The target is phosphopantetheine adenylyltransferase from an Acidimicrobiaceae bacterium.

Target sequence: MVKVLYPGSFDPVHNGHIEICAVASKLFDHVVVAAMRNPQKSSPFFSDEERVEMLSEACAHLENIEIVQFGELVVDLAARLEVDFIVKGLRGVTDFESELQMAQMNKSVSGVETLFLPSTSENSFIASKYIRDITRFGSDCTHLVPDAVAKRLREKMPK

Starting binder sequence: GESPEERERKRAEKYGKIFKDLHEELAKIEKESKNDDELYKKAEEAVERLNKKHPDAKLEVRVEKFRKKDGEGAGYGFVFRKKKQ

Here is the predicted structure of the unmutated complex.
């Protein structure tokens, strides 16, 4: 039985994240998608509850996905859940350097490996930061996100 | 002597180069592969090329293969490890 942890802010979840969820769902027996509780120093675009709701709706078609919130270190969560891997998607060069450093730190602290899952070029460019920025400026990027997210993005657009 | 900060910067630069090459290989594999088993084979070949190209990075890239639960082929992921020494 292979259990994995997919942690992130998911502010908001987008099609790149869902692609990784779908890949992990097909490969592993149990996938915990863990949404980070408010990072305190930033004003998240969506509330903790909204992010979990959007994840739950977007992943509803995947039977072995569990959505949780967390406010602890990823390694502590991984240990508590007894996961076999932390999973991440392969993304841009800048993200990879940070993710690699984090993966090595997590391995050193807890022994848990990070497994980087490839994504298609169609979705690999999508980033939540850009979705938030585009929406703040009143432009439409709803084709890059699940329907549940698209509905909530429209509520954030300036009038 | 290098300072710890210079060592970390050089390491980050090395990792950036390896990621760029890996991303380019994955783009080729996405376009060229006909099925998941071919995708896995090409991923293994790409990792072998990357390991040869970047011996100075002291970073090992390994492909982990997983049987898909629906029984149709294999999926894969990458594990990055620091080489011993």
């Amino acid at each position: 039985m292979v259990k994995v942890l997919y942690p992130g802010s998911f502010d908001p979840v987008h099609n790149g994240h869902i692609e990784i969820c779908a890949v992990a769902s097909k490969l592993f027996d149990h996938v915990v998608v863990a949404a980070m509780r408010n990072p305190q120093k930033s004003s998240p675009f969506f509330s903790d509850e909204e992010r979990v709701e959007m994840l739950s709706e977007a992943c509803a078609h995947l039977e072995n996905i569990e959505i949780v919130q967390f406010g602890e270190l990823v390694v502590d969560l991984a240990a508590r859940l007894e996961v076999d891997f932390i999973v991440k998607g392969l993304r841009g060069v800048t993200d990879f350097e940070s993710e690699l450093q984090m993966a090595q730190m997590n391995k050193s602290v807890s022994g848990v490996e990070t497994l980087f899952l490839p994504s298609t070029s169609e979705n690999s460019f999508i980033a939540s930061k850009y979705i938030r920025d585009i929406t703040r400026f009143g432009s439409d990027c709803t084709h890059l996100v699940p329907d549940a997210v698209a509905k909530r993005l429209r509520e954030k657009m300036p009038k | 002597g290098e300072s710890p900060e210079e060592r970390e910067r050089k390491r980050a630069e090395k990792y950036g180069k390896i990621f760029k090459d890996l991303h380019e290989e994955l783009a080729k594999i996405e376009k060229e592969s006909k099925n998941d088993d071919e995708l896995y084979k090409k991923a293994e070949e790409a990792v072998e090329r990357l390991n040869k190209k970047h011996p100075d990075a002291k970073l090992e890239v390994r492909v982990e293969k997983f049987r898909k639960k629906d029984g149709e082929g294999a999926g894969y992921g990458f594990v990055f490890r620091k080489k011993k020494q």

All structures and outcomes here are computational predictions, and none has been tested by experiment.

What does G77M do in the binder's second strand? Predicted affinity decreases sharply. The binder's G77 lies in glancing contact with the target's L115, F116, L117 and P118, and with methionine there is no reliable model of the complex. The strand probably runs too close to the target to admit a side chain. The starting design remains the running best.

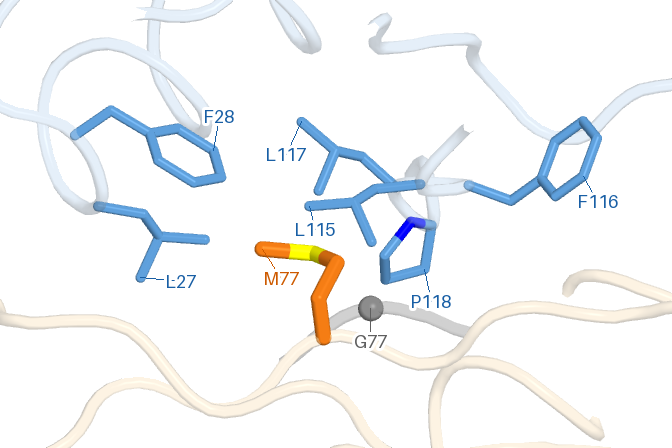
G77M beside the target's L27, F28 and L115 to P118, with the old side chain gray, the new one orange and target residues blue. The close-ups each come from a single predicted structure, whose polar contacts are dashed; the text follows the consensus of the predictions, so the two can differ.

How does the binder respond to F66Y, in its first strand? This substitution is predicted to destabilize the complex greatly, so F66 stays. The phenylalanine rests against the target's L27, F28, F85 and L115, whereas the tyrosine variant cannot be placed with confidence. Such a hydrophobic patch may offer the added hydroxyl neither room nor a hydrogen-bond partner.

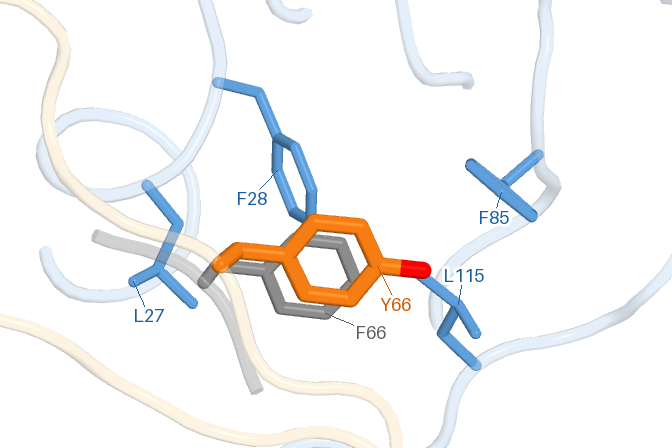
F66Y with the target's L27, F28, F85 and L115.

What about L22F, in the binder's first helix? Predicted affinity is essentially unchanged. The leucine only grazes the target's L90, and the larger phenylalanine makes no consistent contact with the target at all. The running best keeps L22.

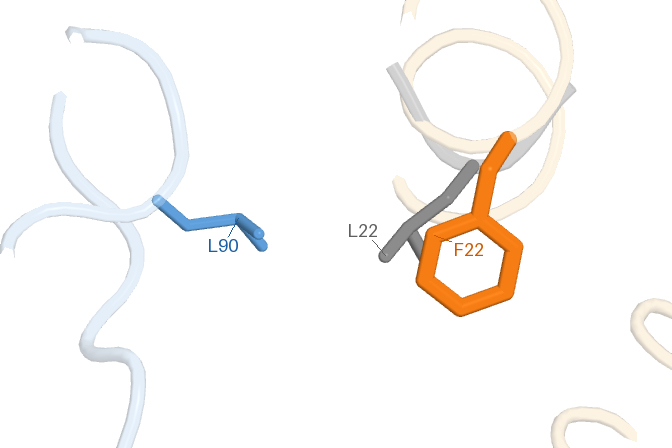
L22F near the target's L90.

What happens with E30K, a charge reversal further along that helix? The predicted stability of the complex stays about level, and the substitution is not kept. Neither glutamate nor lysine holds a contact with the target, which may be why the charge matters little. The binder's F78 gains contact with the target's P118, to no evident benefit.

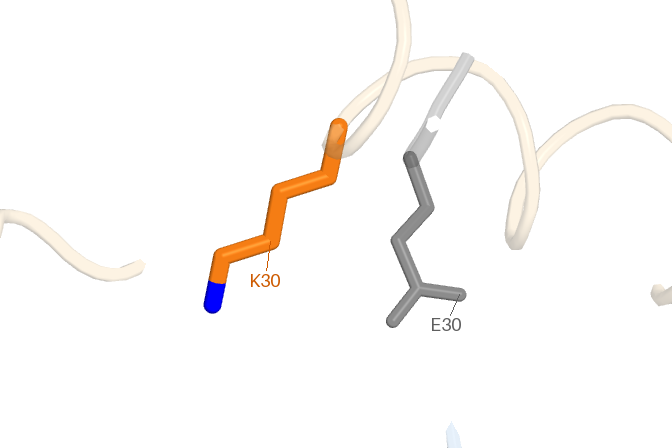
E30K, with the old binder laid onto the new pose and no target residue close enough to draw.

How does F66P fare? It is predicted to destabilize the complex and is dropped. Where the binder's phenylalanine reaches the target's L27, F28, F85 and L115, proline reaches only F28. It also lacks the backbone NH used in strand pairing. Together with F66Y, this suggests that the patch prefers a large, wholly nonpolar side chain.

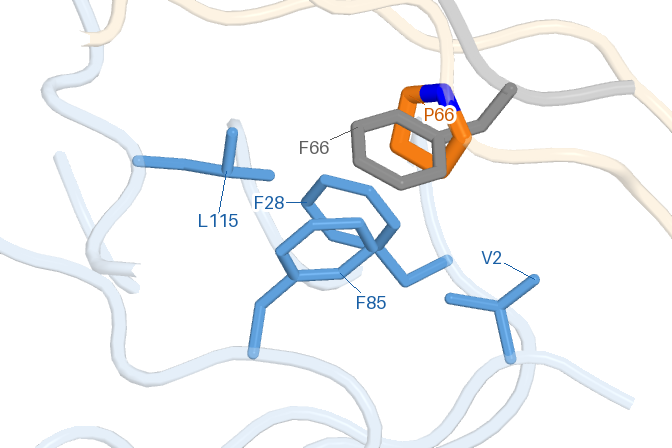
F66P with the target's V2, F28, F85 and L115, the old binder laid onto the new pose.

What comes of combining K69H, in a binder loop, with G77F? Predicted affinity decreases steeply, and neither is kept. Beforehand, K69 skims the target's S25 to D29 and N64, while G77 skims L115 to P118. Afterward, no dependable binding arrangement emerges. Crowding at binder position 77 would fit the G77M result, but this trial cannot separate the two substitutions.

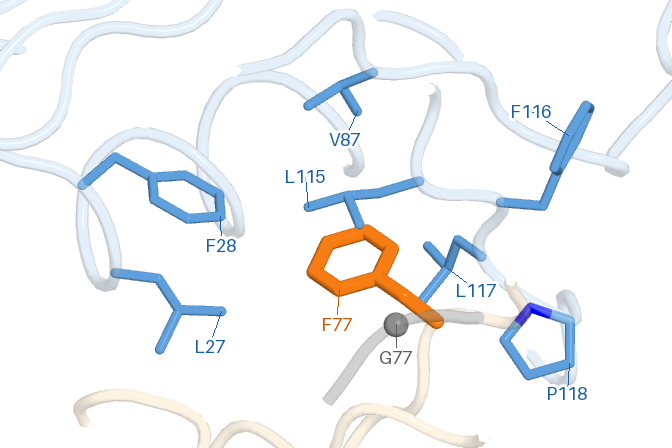
G77F with the target's L27, F28, V87 and L115 to P118.

What is the effect of V79M, in the binder's second strand? Predicted affinity increases. Valine only brushes the target's E113, T114 and L115, while methionine settles against F85, E113 and L115. Its longer, flexible side chain seems to reach surface that valine cannot. The binder's F78 also gains contact with the target's P118, and this variant becomes the running best.

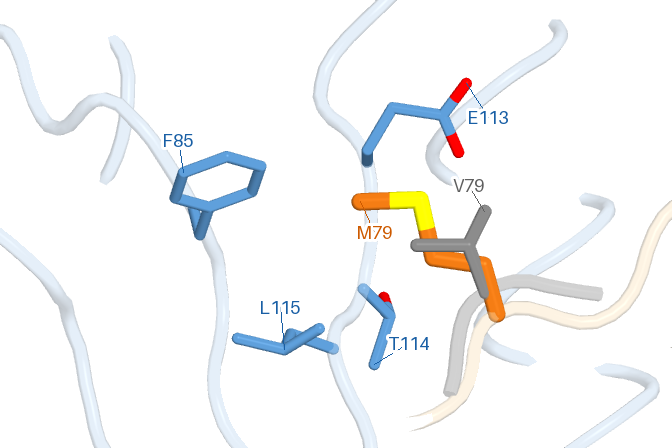
V79M with the target's F85, E113, T114 and L115.

Where does K69E take the design? It is predicted to destabilize the complex markedly, so K69 stays. In the running best, this lysine lies against the target's K26 and shares a backbone hydrogen bond with it. Glutamate loses those contacts and sits near the target's D29, where like charges probably repel. The binder's K68 picks up contacts with the target's S25 and L27, while its Y15 loses the target's F96.

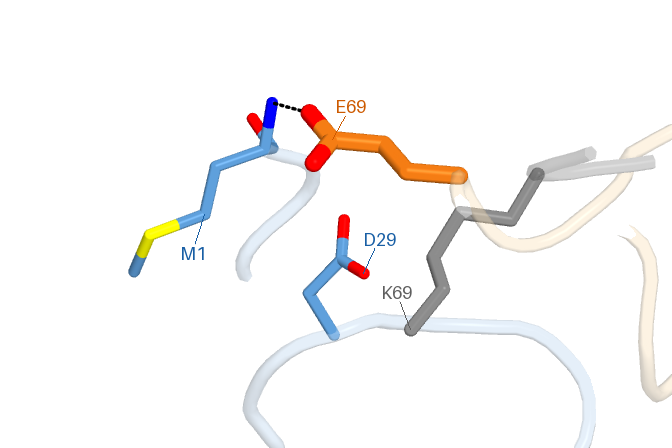
K69E with the target's M1 and D29, the old binder laid onto the new pose.

What does L59Q do in the binder's first strand? Predicted affinity decreases, and the leucine is retained. L59 leans on the target's L100, whereas glutamine contacts Q104 and forms a hydrogen bond with it. The binder's Y15 and F80 also lose the target's F96 and L90, respectively. The new polar bond apparently does not repay the lost hydrophobic packing.

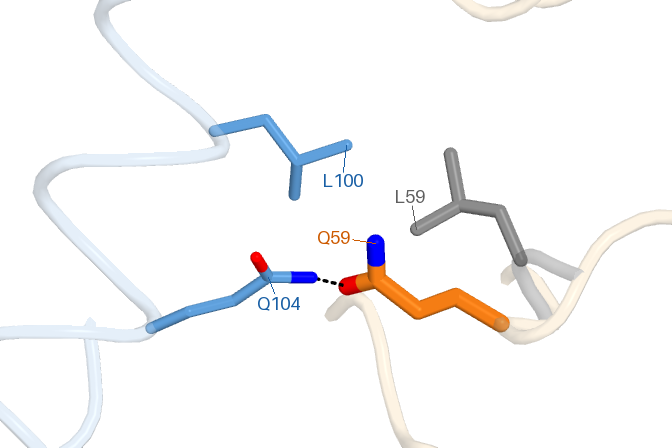
L59Q with the target's L100 and Q104.

How does G77R turn out? A large decrease in predicted affinity rules it out. The glycine's light contact with the target's L115 to P118 gives way to a complex that cannot be modelled reliably. Methionine, phenylalanine and arginine differ in chemistry but are all bulky, so lack of space is the simplest reading.

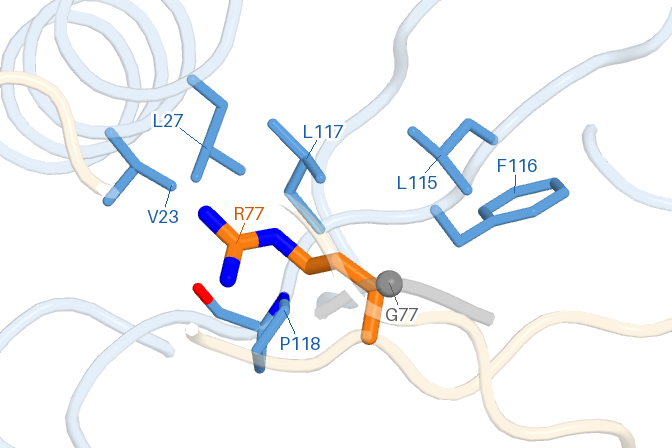
G77R with the target's V23, L27 and L115 to P118, the variant laid onto the earlier design's pose.

What happens when E64D shortens a side chain in the binder's first strand? Predicted affinity hardly moves. Glutamate touches the target's L115, and aspartate has no lasting contact with the target, so that touch seems to contribute little. The running best keeps E64.

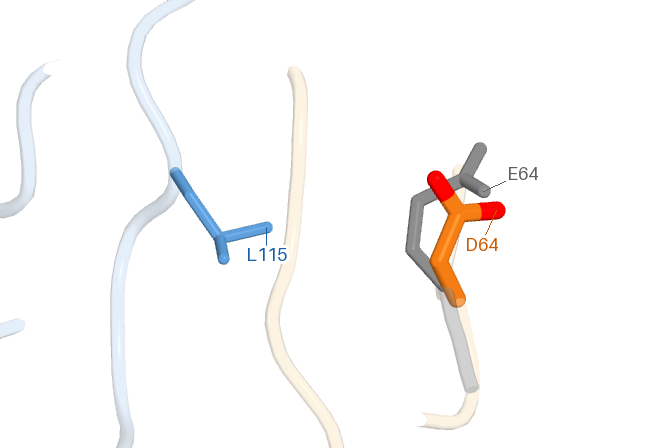
E64D beside the target's L115.

How does H23F, in the binder's first helix, play out? It is predicted to stabilize the complex and joins V79M in the running best. Histidine is at the fringe of the target's L90, R91 and S124, while phenylalanine packs against L90 and F96, nonpolar partners that plausibly suit its ring better. Other contacts shift too. The binder's F19, E30 and L59 gain the target's E97, P118 and F96, respectively, while F19 loses the target's L90 and the binder's Y15 loses F96 and L100.

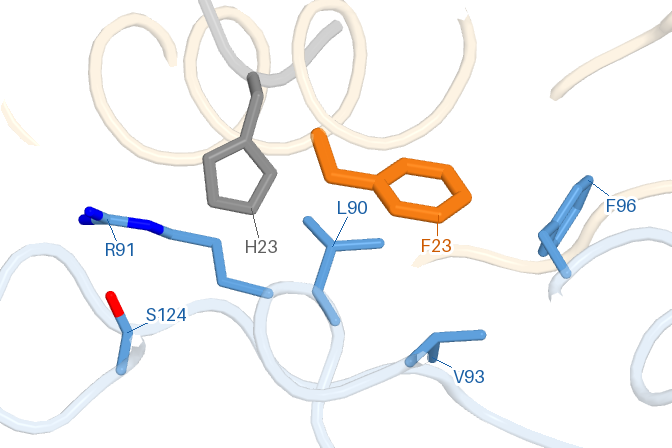
H23F with the target's L90, R91, V93, F96 and S124.

What about F19L, one helical turn away? Predicted affinity decreases, so F19 stays. Phenylalanine lies against the target's F96 and E97, and leucine against V93 and F96. The binder's Y15 and L59 regain the target's F96 and L100, respectively, but its F23 loses F96 and its E30 loses P118. The larger ring may help hold the helix where F23 can pack fully.

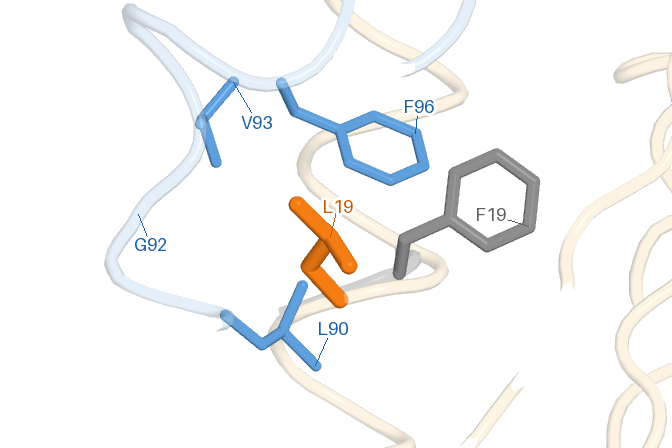
F19L with the target's L90, G92, V93 and F96, the old binder laid onto the new pose.

What does E64L bring? The complex is predicted to be about as stable as before, and the running best is unchanged. Leucine keeps glutamate's contact with the target's L115 and adds F85, while the binder's K20 meets the target's G92. These added contacts give no clear predicted advantage.

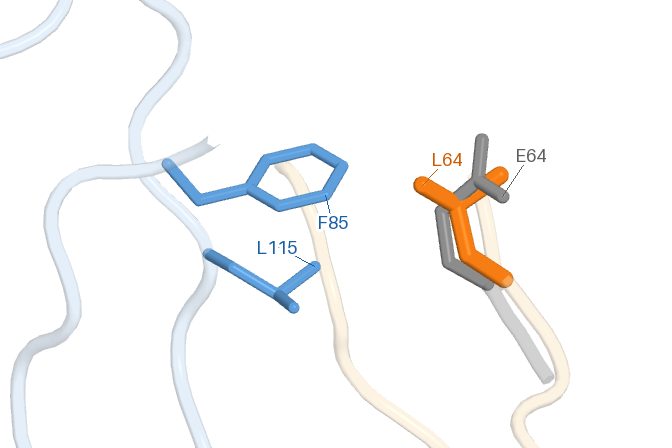
E64L with the target's F85 and L115.

How do E30M and F80Y fare together? The pair is predicted to destabilize the complex severely, and both are dropped. In the running best, E30 touches the target's P118, and F80, in the second strand, nestles against the target's L90, F96 and F116. The variant has no trustworthy bound structure. A hydroxyl in that hydrophobic cluster is a plausible cause, but neither substitution is tested alone.

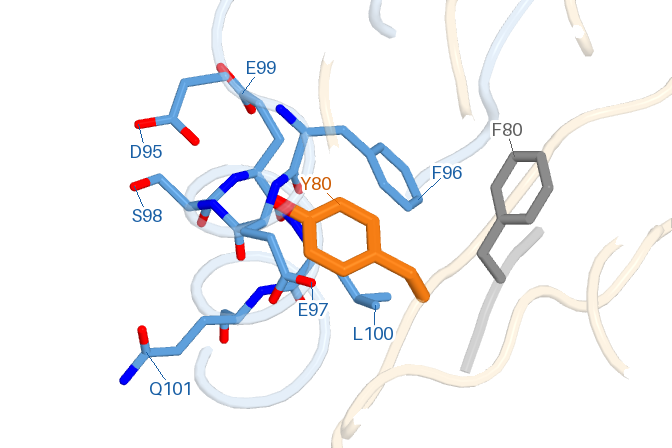
F80Y with the target's D95 to Q101, the variant laid onto the earlier design's pose.

What results from pairing E30V with E64L? Predicted affinity increases, and both enter the running best. Valine gives up E30's contact with the target's P118 and makes no regular contact of its own. L64 again adds the target's F85 to L115, and the binder's K20 meets the target's G92, while its M79 loses L115. Since E64L alone makes little difference, the gain may come from E30V or from the combination. The contacts do not explain it.

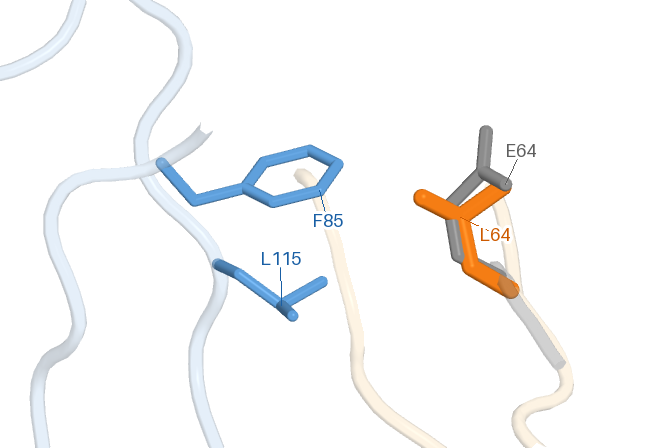
E64L, as paired with E30V, beside the target's F85 and L115.

Which design is best overall? It carries H23F, E30V, E64L and V79M, with a confidently modelled interface and much higher predicted affinity than the start.

Its sequence is: GESPEERERKRAEKYGKIFKDLFEELAKIVKESKNDDELYKKAEEAVERLNKKHPDAKLEVRVLKFRKKDGEGAGYGFMFRKKKQ

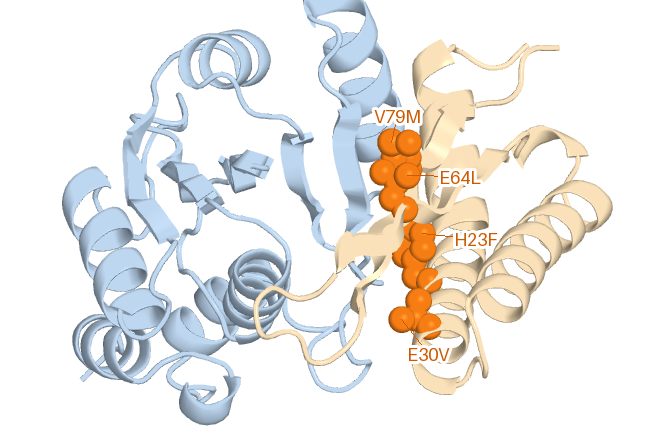
The whole final complex, with the target pale blue, the binder pale orange and the side chains that differ from the start as orange spheres.

What, then, does this target want from a binder? The predictions favor a strand lying close along the target's L115 to P118, with glycine at binder position 77 and a backbone hydrogen bond from the binder's F78 to the target's F116. Hydrophobic side chains cover a patch on either side. The binder's F19, F23, L59, F78 and F80 gather around the target's L90 and F96. Its F66 covers the target's L27, F28, F85 and L115, with L64 alongside and the long M79 reaching the target's E113.

At the rim, the predictions favor lysine over glutamate at binder position 69, which ends up in a salt bridge with the target's D29. The binder's R11 and K82 pair with the target's E97, and its R81 with E113, though no trial tests these positions. Single substitutions at binder positions 22, 30 and 64 make little predicted difference.

The predictions argue against bulk at binder position 77, tyrosine or proline at 66, a negative charge at 69, glutamine at 59 and the smaller leucine at 19. Tyrosine at 80 is also suspect, though it appears only alongside another substitution.